# Fitting a nanobody to the helical face of a Trichuris NTF2 domain

An exposed helix offers a binder an awkward mixture of chemistry. Greasy side chains lie between polar and charged ones, so a partner must cover the former without depriving the latter of hydrogen bonds. This was the problem posed by a nuclear transport factor 2 (NTF2) domain-containing protein from Trichuris, whose sequence here may represent a single domain. All structures and binding effects below were predicted by computer, and none was measured in a laboratory.

Target sequence: MTEETSRDMTIASNVATLFLRLYHKRNLYGHLSREAENLFMPDAVLIFDGNQLTSVQNIAQFYRSVHNVTSEVIHCDAQLLRRPHMPYVVMAVVTIEVDETSATQKRVYHTLVLMKNDNHYKIKSAIVRHMPI

Starting nanobody: QVQLQESGGGLVQAGGSLRLSCAASGNSYGFLIMGWYRQAPGKEREFVAGIASIGIIDYADSVKGRFTISRDNAKNTVYLQMNSLKPEDTAVYYCAVETLVGSRYLKTQLYWGQGTQVTVSS

Backbone model:
Amino acid sequence: MTEETSRDMTIASNVATLFLRLYHKRNLYGHLSREAENLFMPDAVLIFDGNQLTSVQNIAQFYRSVHNVTSEVIHCDAQLLRRPHMPYVVMAVVTIEVDETSATQKRVYHTLVLMKNDNHYKIKSAIVRHMPI
Amino acid sequence: QVQLQESGGGLVQAGGSLRLSCAASGNSYGFLIMGWYRQAPGKEREFVAGIASIGIIDYADSVKGRFTISRDNAKNTVYLQMNSLKPEDTAVYYCAVETLVGSRYLKTQLYWGQGTQVTVSS
Repeated sequence: MTEETSRDMTIASNVATLFLRLYHKRNLYGHLSREAENLFMPDAVLIFDGNQLTSVQNIAQFYRSVHNVTSEVIHCDAQLLRRPHMPYVVMAVVTIEVDETSATQKRVYHTLVLMKNDNHYKIKSAIVRHMPI
Repeated sequence: QVQLQESGGGLVQAGGSLRLSCAASGNSYGFLIMGWYRQAPGKEREFVAGIASIGIIDYADSVKGRFTISRDNAKNTVYLQMNSLKPEDTAVYYCAVETLVGSRYLKTQLYWGQGTQVTVSS
């Protein structure tokens, strides 16, 4: 793995980790506040259990409304692709999500496409599917 | 593994200013979030301010407009500039950093400093 490839994967992993933490209870202030929009490309799309959300503001607001949920990553696979003009990273992430109010657990599948924008990676697409354990 | 060196605490009059520093070392994956928590006697530890590696910043409502967080990536150091200090800001301030410990699982580890006392007198 080249030094540039390793750096790109680290930056993309940081962004994906911040995204997965949007609703993590560790930060009681709704972590990533107004500036959560900076994780997303301006034209980002979120598919959440078959429901499409567009506009970075709407996507960020959706995640700010999630409360009393903790999650843990149990699988993560990632691939850096360089086609033909810019690198992007595709990630498949599986988390176990616990609703702390009901104690209900779900397996959550995330497919993320992150694209390089200037010197940062941002989320272009997220597909999220909640499944029973 | 990760070591944190805090400095900059002390005694200051109400309305005064202090600047806290926290230098982090020992992690090859970089520091995802760096920030500050505080704990006053008899109270829970509470979030003060945090700054993510990609520049996202968050503040507790009680300090917005008075405190400014920043980081120097070359030195792996986070700073907290505290202005217009009030007696209720009196607490032990803890540096906290969260790092990736393995990229495959996006697993993180949270590390704490030893704390530095900030005392604001009336």

Residues are numbered sequentially along each chain, without an antibody numbering scheme. Each candidate was made from the best design so far, called the parent, and compared with it. Edits were always in the binder, mainly in its three variable loops, CDR1 to CDR3.

## The helix around the target's Asn14 and Leu18

The first edit, S53P, replaced a CDR2 serine that hydrogen-bonded to the target's Asn14. The candidate ranked far worse, and no reliable pose emerged. Proline lacks a hydroxyl and restricts the backbone, so it may have distorted the loop as well as removing the bond.

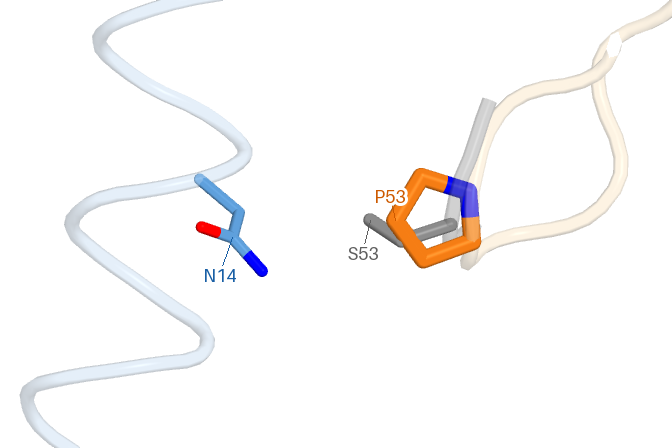
S53P laid onto the parent's pose near the target's Asn14, with the old side chain gray, the new one orange and target residues blue. In every panel, a dashed line is a polar contact in that particular model; the discussion ignores those that don't recur across predictions.

Y29F and L32R came together in CDR1, where Tyr29 had no steady contact and Leu32 lay against the target's Asn14, Thr17 and Leu18. Computed binding fell sharply, leaving the pose uncertain. A charge pressed against a leucine was a plausible cause, although the two edits could not be separated.

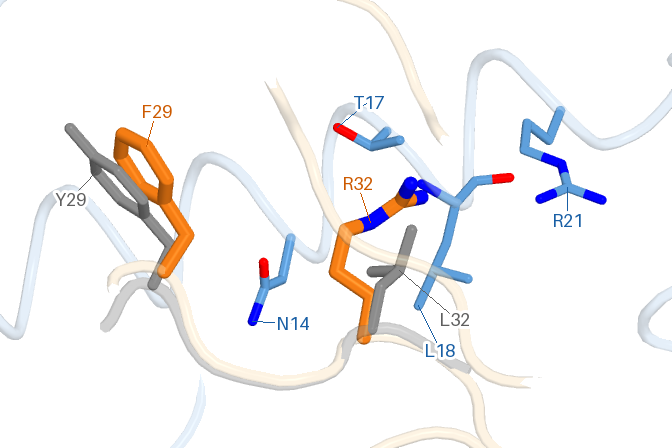
L32R and Y29F laid onto the parent's pose beside the target's Asn14, Thr17, Leu18 and Arg21.

Y29H changed only that loosely engaged tyrosine. It came out behind in the prediction, with no dependable pose. The contacts did not explain the loss.

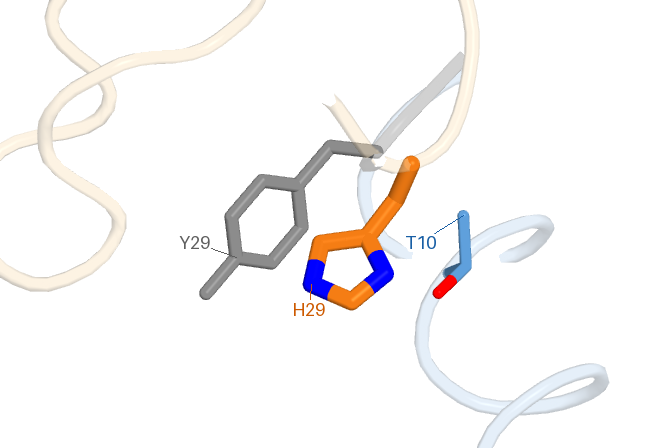
Y29H laid onto the parent's pose near the target's Thr10.

S53Y put an aromatic ring in place of the serine bonded to the target's Asn14. The ranking hardly moved, and the parent was kept. Tyr53 rested on the target's Ile11, while the binder's Asp58 gained contact with the target's His31. New packing may have offset the lost hydrogen bond.

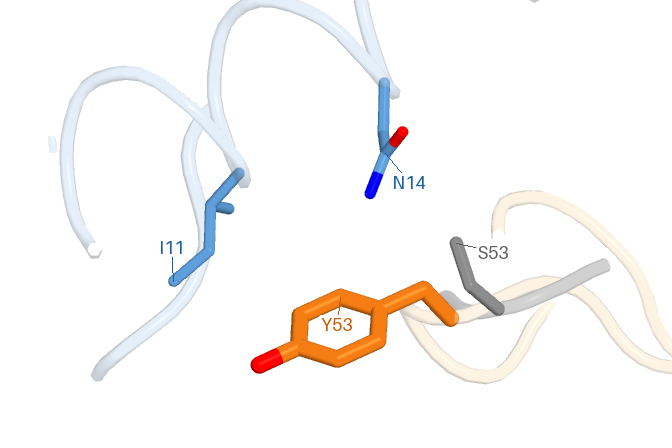
S53Y with the target's Ile11 and Asn14.

The next candidate combined I54T, E98P and S103N. The binder's Ile54 had covered the target's Val15 and Leu18, Glu98 had formed a salt bridge with the target's Arg21, and Ser103 had no steady partner. It ranked far worse and could not be placed with confidence. Reduced hydrophobic cover, the missing charge or a proline in CDR3 could each have contributed.

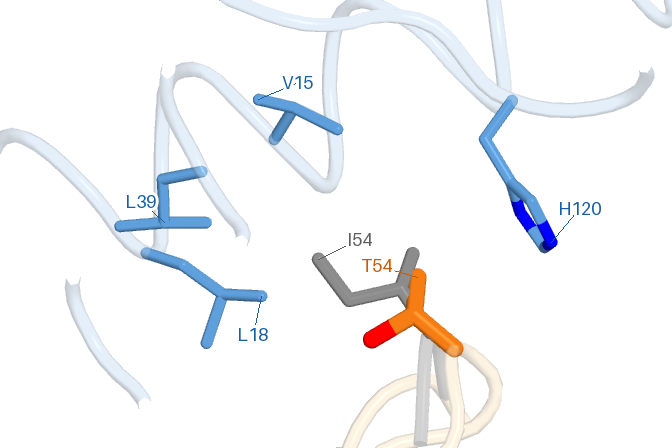
I54T laid onto the parent's pose among the target's Val15, Leu18, Leu39 and His120.

## The strands and the loop on either side of the helix

L106F enlarged a CDR3 leucine that sat between Ser13 on the target's helix and Val73 and Cys76 on its neighboring strand. Computed binding went down, and the pose was unresolved. Both side chains are hydrophobic, so the rigid ring was probably a poorer match in shape.

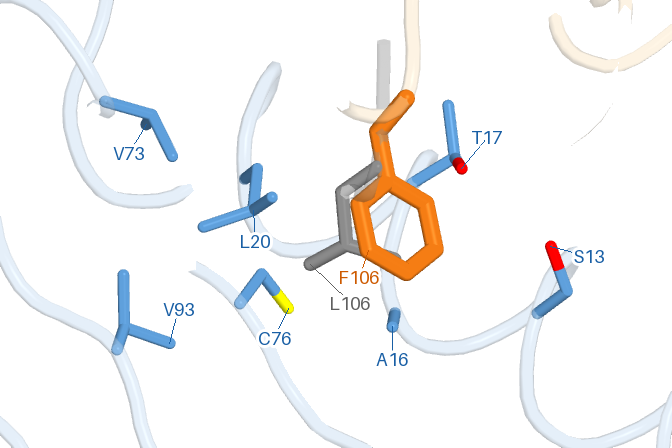
L106F among target residues including Ser13, Val73 and Cys76.

Y29H, G30S and D58N were then tried together. The binder's Tyr29 and Gly30 lacked steady contacts, and Asp58 only grazed the target's His31 and Leu32. This candidate came out ahead in the prediction and became the parent.

His29 now lay against the target's Arg7, with a backbone hydrogen bond to its Asn14. Ser30 brushed the target's Thr10 and Asn14, and Asn58 met the target's Tyr29. The binder's Ile54 traded the target's Val15 for Leu39 and His120, and Ser53 lost its hydrogen bond. Because Y29H alone had ranked worse, the gain presumably depended on G30S, D58N or the combination.

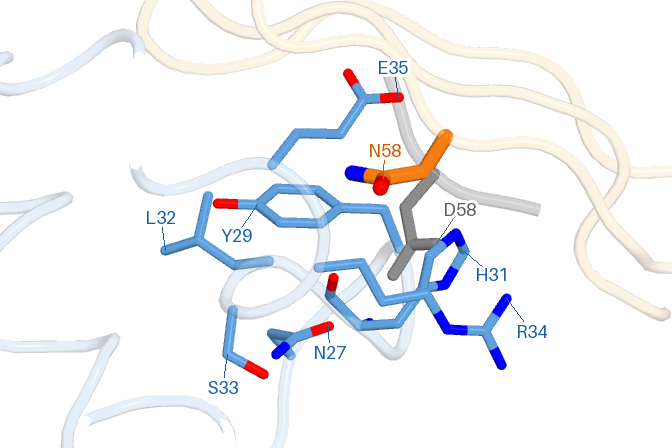
D58N beside target residues including Tyr29, His31, Leu32 and Glu35.

I56V shortened a CDR2 side chain that touched the target's Glu35, Asn38 and Leu39. Computed binding stayed about level, so the edit was not adopted. Val56 kept Glu35 and Asn38 and exchanged Leu39 for the target's Tyr29, while the binder's Ile54 lost the target's His120. A similar branched side chain apparently served equally well.

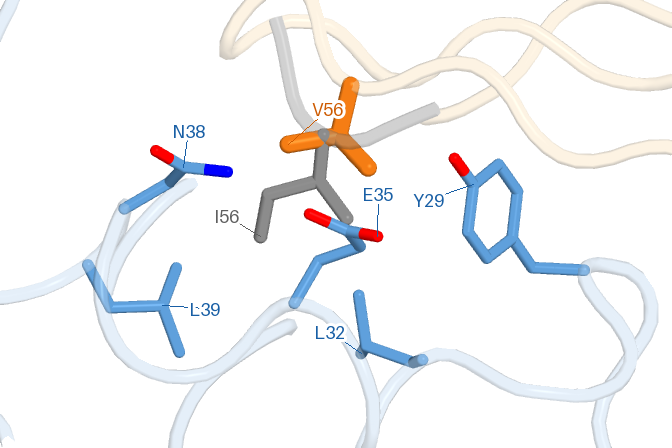
I56V with the target's Tyr29, Leu32, Glu35, Asn38 and Leu39.

A52V, R104N and L106F altered an alanine resting on the target's Leu18, an arginine paired backbone to backbone with its Cys76, and the leucine between its helix and strand. The candidate fell far behind in the prediction, without a trustworthy pose. L106F had already ranked worse in the earlier parent, and the other edits may have added crowding or unsettled CDR3.

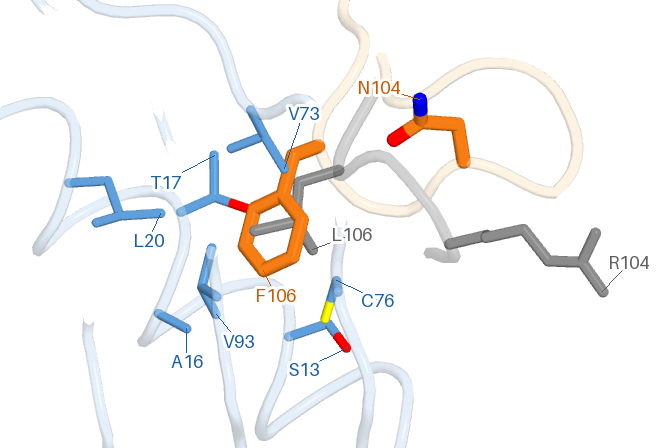
L106F and R104N near target residues including Ser13, Val73 and Cys76.

## CDR2 between the target's helices

S53D introduced a negative charge where the serine now only skimmed the target's Asn14, Leu18 and His120. Computed binding dropped steeply, and no convincing pose was found. A carboxylate beside Leu18 may have lost water without finding a partner.

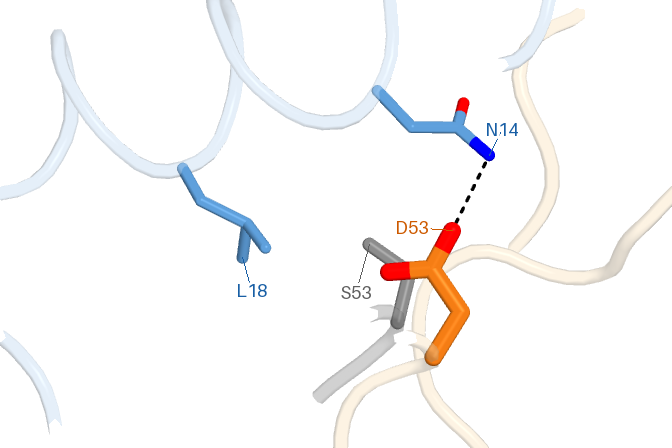
S53D near the target's Asn14 and Leu18.

S53R placed the opposite charge at the same lightly touching position. It too ranked far worse, with its placement in doubt. Since tyrosine had been tolerated in the earlier parent, size alone was an unlikely explanation. The position more probably disfavored charge of either sign.

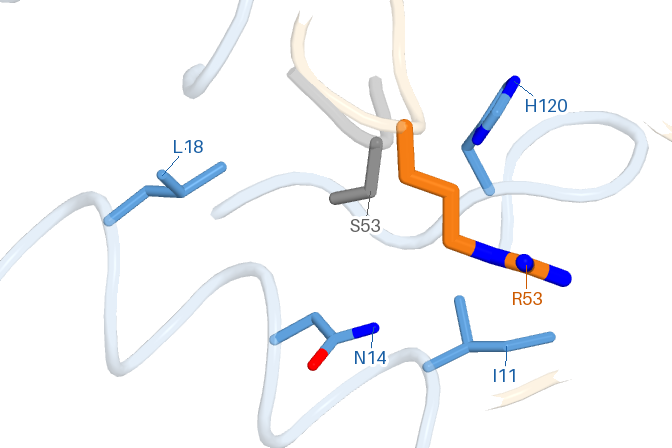
S53R laid onto the parent's pose near the target's Ile11, Asn14, Leu18 and His120.

I56H offered a polar ring in place of the isoleucine against the target's Glu35, Asn38 and Leu39. The candidate came out behind in the prediction. His56 kept those contacts and hydrogen-bonded to the target's Tyr29 and Glu35 backbone, while the binder's Asn58 bonded to the target's His31 backbone. However, the binder's His29 lost the target's Arg7 and Asn14, and its Tyr37 lost a bond to the target's Leu28 backbone. The local gains seemed to come at the expense of the wider fit.

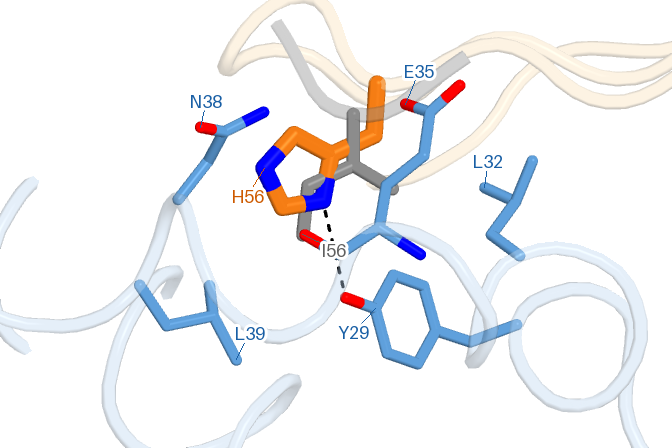
I56H with the target's Tyr29, Leu32, Glu35, Asn38 and Leu39.

## CDR1 and CDR3 along the helix and strand

H29F and L106P changed the histidine touching the target's Arg7 and Asn14 and the leucine touching its Ser13, Val73 and Cys76. Computed binding went far down, with no credible pose. Proline could have shortened the hydrophobic reach and bent CDR3, but its share of the loss was not isolated.

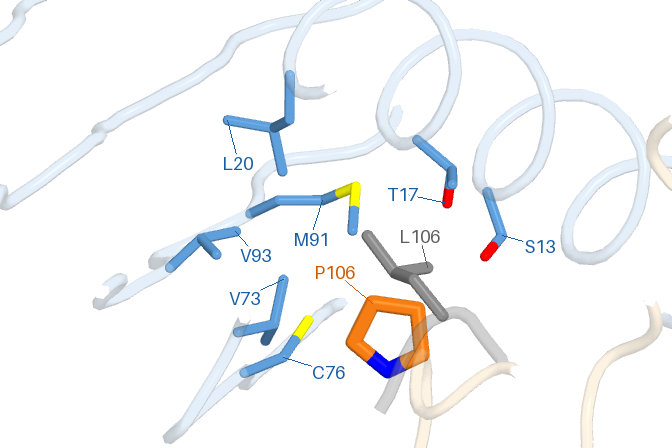
L106P among target residues including Ser13, Val73 and Cys76.

Y105T removed a CDR3 ring that leaned on the target's Ile74. The candidate ranked about the same, and the parent stayed. Thr105 made no steady contact, but the binder's Arg104 gained a hydrogen bond to the target's Ala78 backbone. The binder's Tyr37 lost its bond to the target's Leu28, and its Lys64 moved away from the like charge of the target's Arg34. These changes may have cancelled, or the ring may have contributed little.

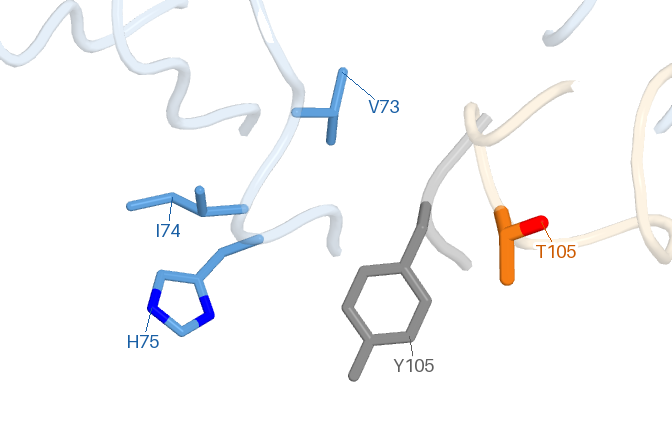
Y105T beside the target's Val73, Ile74 and His75.

I33G and S103Y removed bulk from CDR1 and added it to CDR3. Ile33 had pressed on the target's Leu18 and Tyr29, whereas Ser103 had scarcely reached its Ser13 and Cys76. Computed binding went up, making this the new parent.

Tyr103 settled on the target's Met9, whose flexible, sulfur-containing side chain suits an aromatic neighbor. Gly33 only brushed the target's Leu28 and Tyr29, but the binder's Leu32 gained contact with that tyrosine, and its Phe47 and Asn58 reached the target's Gly30. Removing the isoleucine may have let the target's loop come closer, though neither edit was tested alone.

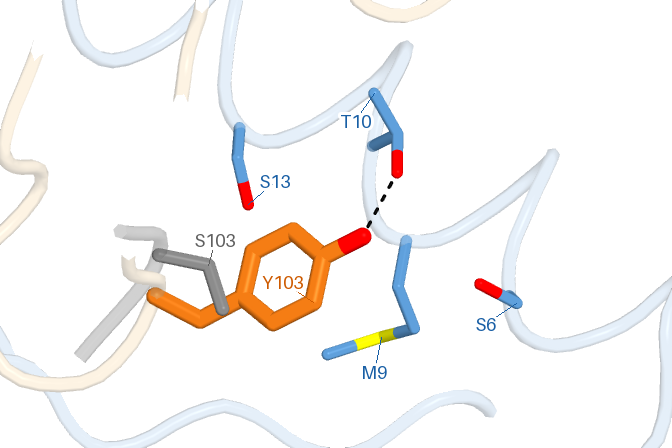
S103Y with the target's Ser6, Met9, Thr10 and Ser13.

H29Y restored the original residue where histidine now touched the target's Arg7, Thr10 and Ile11 and made a backbone hydrogen bond to its Asn14. The candidate ranked better and took over as parent. The tyrosine kept the same partners, although a few contacts elsewhere disappeared, including the binder's Ala52 against the target's Leu18. The larger ring probably covered the helix more fully, consistent with the earlier loss from Y29H alone.

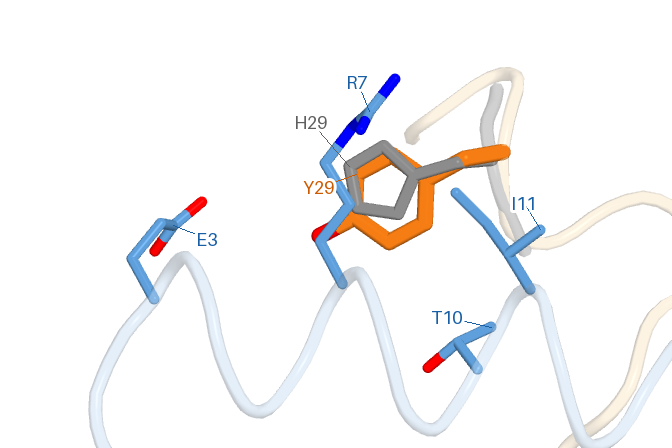
H29Y with the target's Glu3, Arg7, Thr10 and Ile11.

M34Y, Y103K and Y105T followed. The binder's Met34 had been in faint contact with the target's Leu28 and Tyr29, Tyr103 had covered the target's Met9, and Tyr105 had rested on its Ile74 and His75. The prediction put this candidate far behind.

Tyr34 remained marginal, Lys103 exchanged Met9 for a backbone hydrogen bond to the target's Ser13, and Thr105 only grazed the strand. The binder's Tyr29 gained a bond to the target's Thr10 but lost Arg7, Ile11 and Asn14. Because Y105T had been neutral in an earlier parent, suspicion fell on the other edits or the combination.

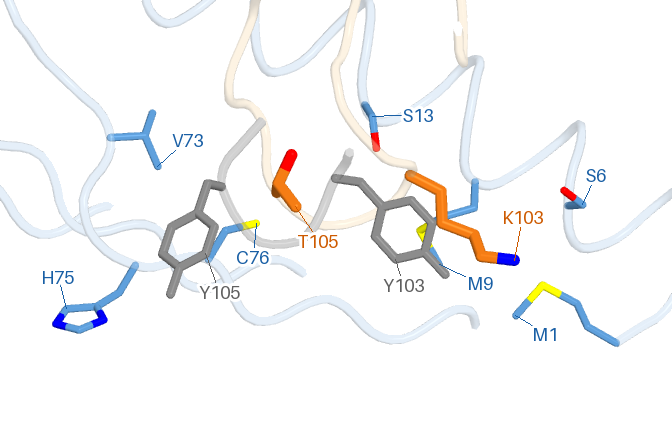
Y103K and Y105T near target residues including Met9, Ser13, Val73, His75 and Cys76.

L32F and V97A changed a leucine nestled against the target's Asn14, Thr17, Leu18 and Tyr29, and a valine just reaching its Leu28. The candidate ranked far worse. Phe32 lost Asn14 and picked up the target's Arg21, while Ala97 still brushed Leu28. The ring may have fitted poorly, or the smaller alanine may have weakened support for CDR3.

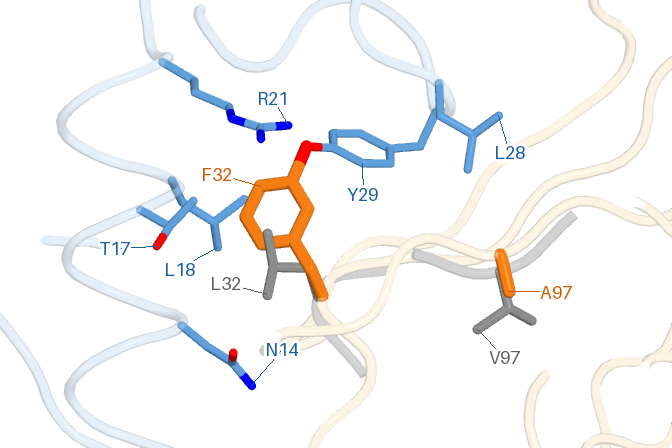
L32F and V97A with the target's Asn14, Thr17, Leu18, Arg21, Leu28 and Tyr29.

## The assembled interface

The best design was the parent produced by H29Y. It ranked far better than the start and had a confidently predicted interface. With position 29 back to tyrosine, its net edits were G30S, I33G, D58N and S103Y.

Final nanobody: QVQLQESGGGLVQAGGSLRLSCAASGNSYSFLGMGWYRQAPGKEREFVAGIASIGIINYADSVKGRFTISRDNAKNTVYLQMNSLKPEDTAVYYCAVETLVGYRYLKTQLYWGQGTQVTVSS

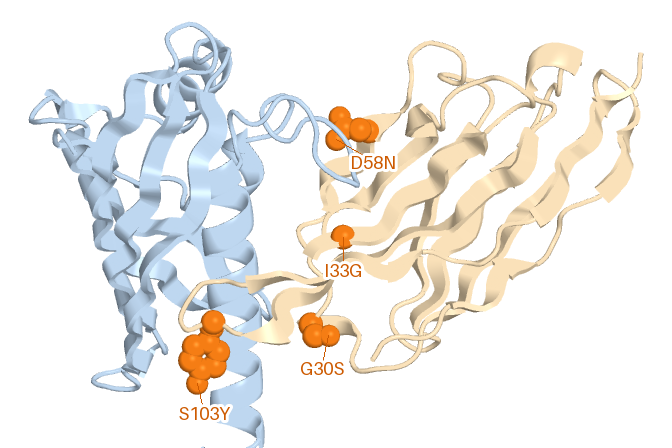
The final complex, with the target pale blue, the binder pale orange and side chains that differ from the start as orange spheres.

## What this target wants from a binder

The predictions favored broad, uncharged cover of the target's first helix. The binder's Tyr29 lay over Arg7, Thr10 and Ile11, Leu32 and Ile54 covered Leu18, and Tyr103 met Met9. The binder's Glu98 supplied a complementary charge for the target's Arg21. Of these, only the preference for tyrosine over histidine at 29 was isolated by single edits.

At the target's strand, the predictions favored leucine over phenylalanine at binder position 106, alongside the backbone pairing of Arg104 with the target's Cys76. Position 105 was more forgiving. Across the interface, the favored combination had glycine at 33, asparagine at 58 bonding to the backbone of the target's Tyr29 and His31, and a branched hydrophobic residue at 56. The framework's Tyr37 and Phe47 helped enclose that target loop.

The predictions argued against proline or either charge at binder position 53, and against histidine at 56 despite its extra hydrogen bonds. Less certainly, because those edits came in groups, they disfavored arginine or phenylalanine at 32, threonine at 54, lysine at 103 and proline at 98 or 106.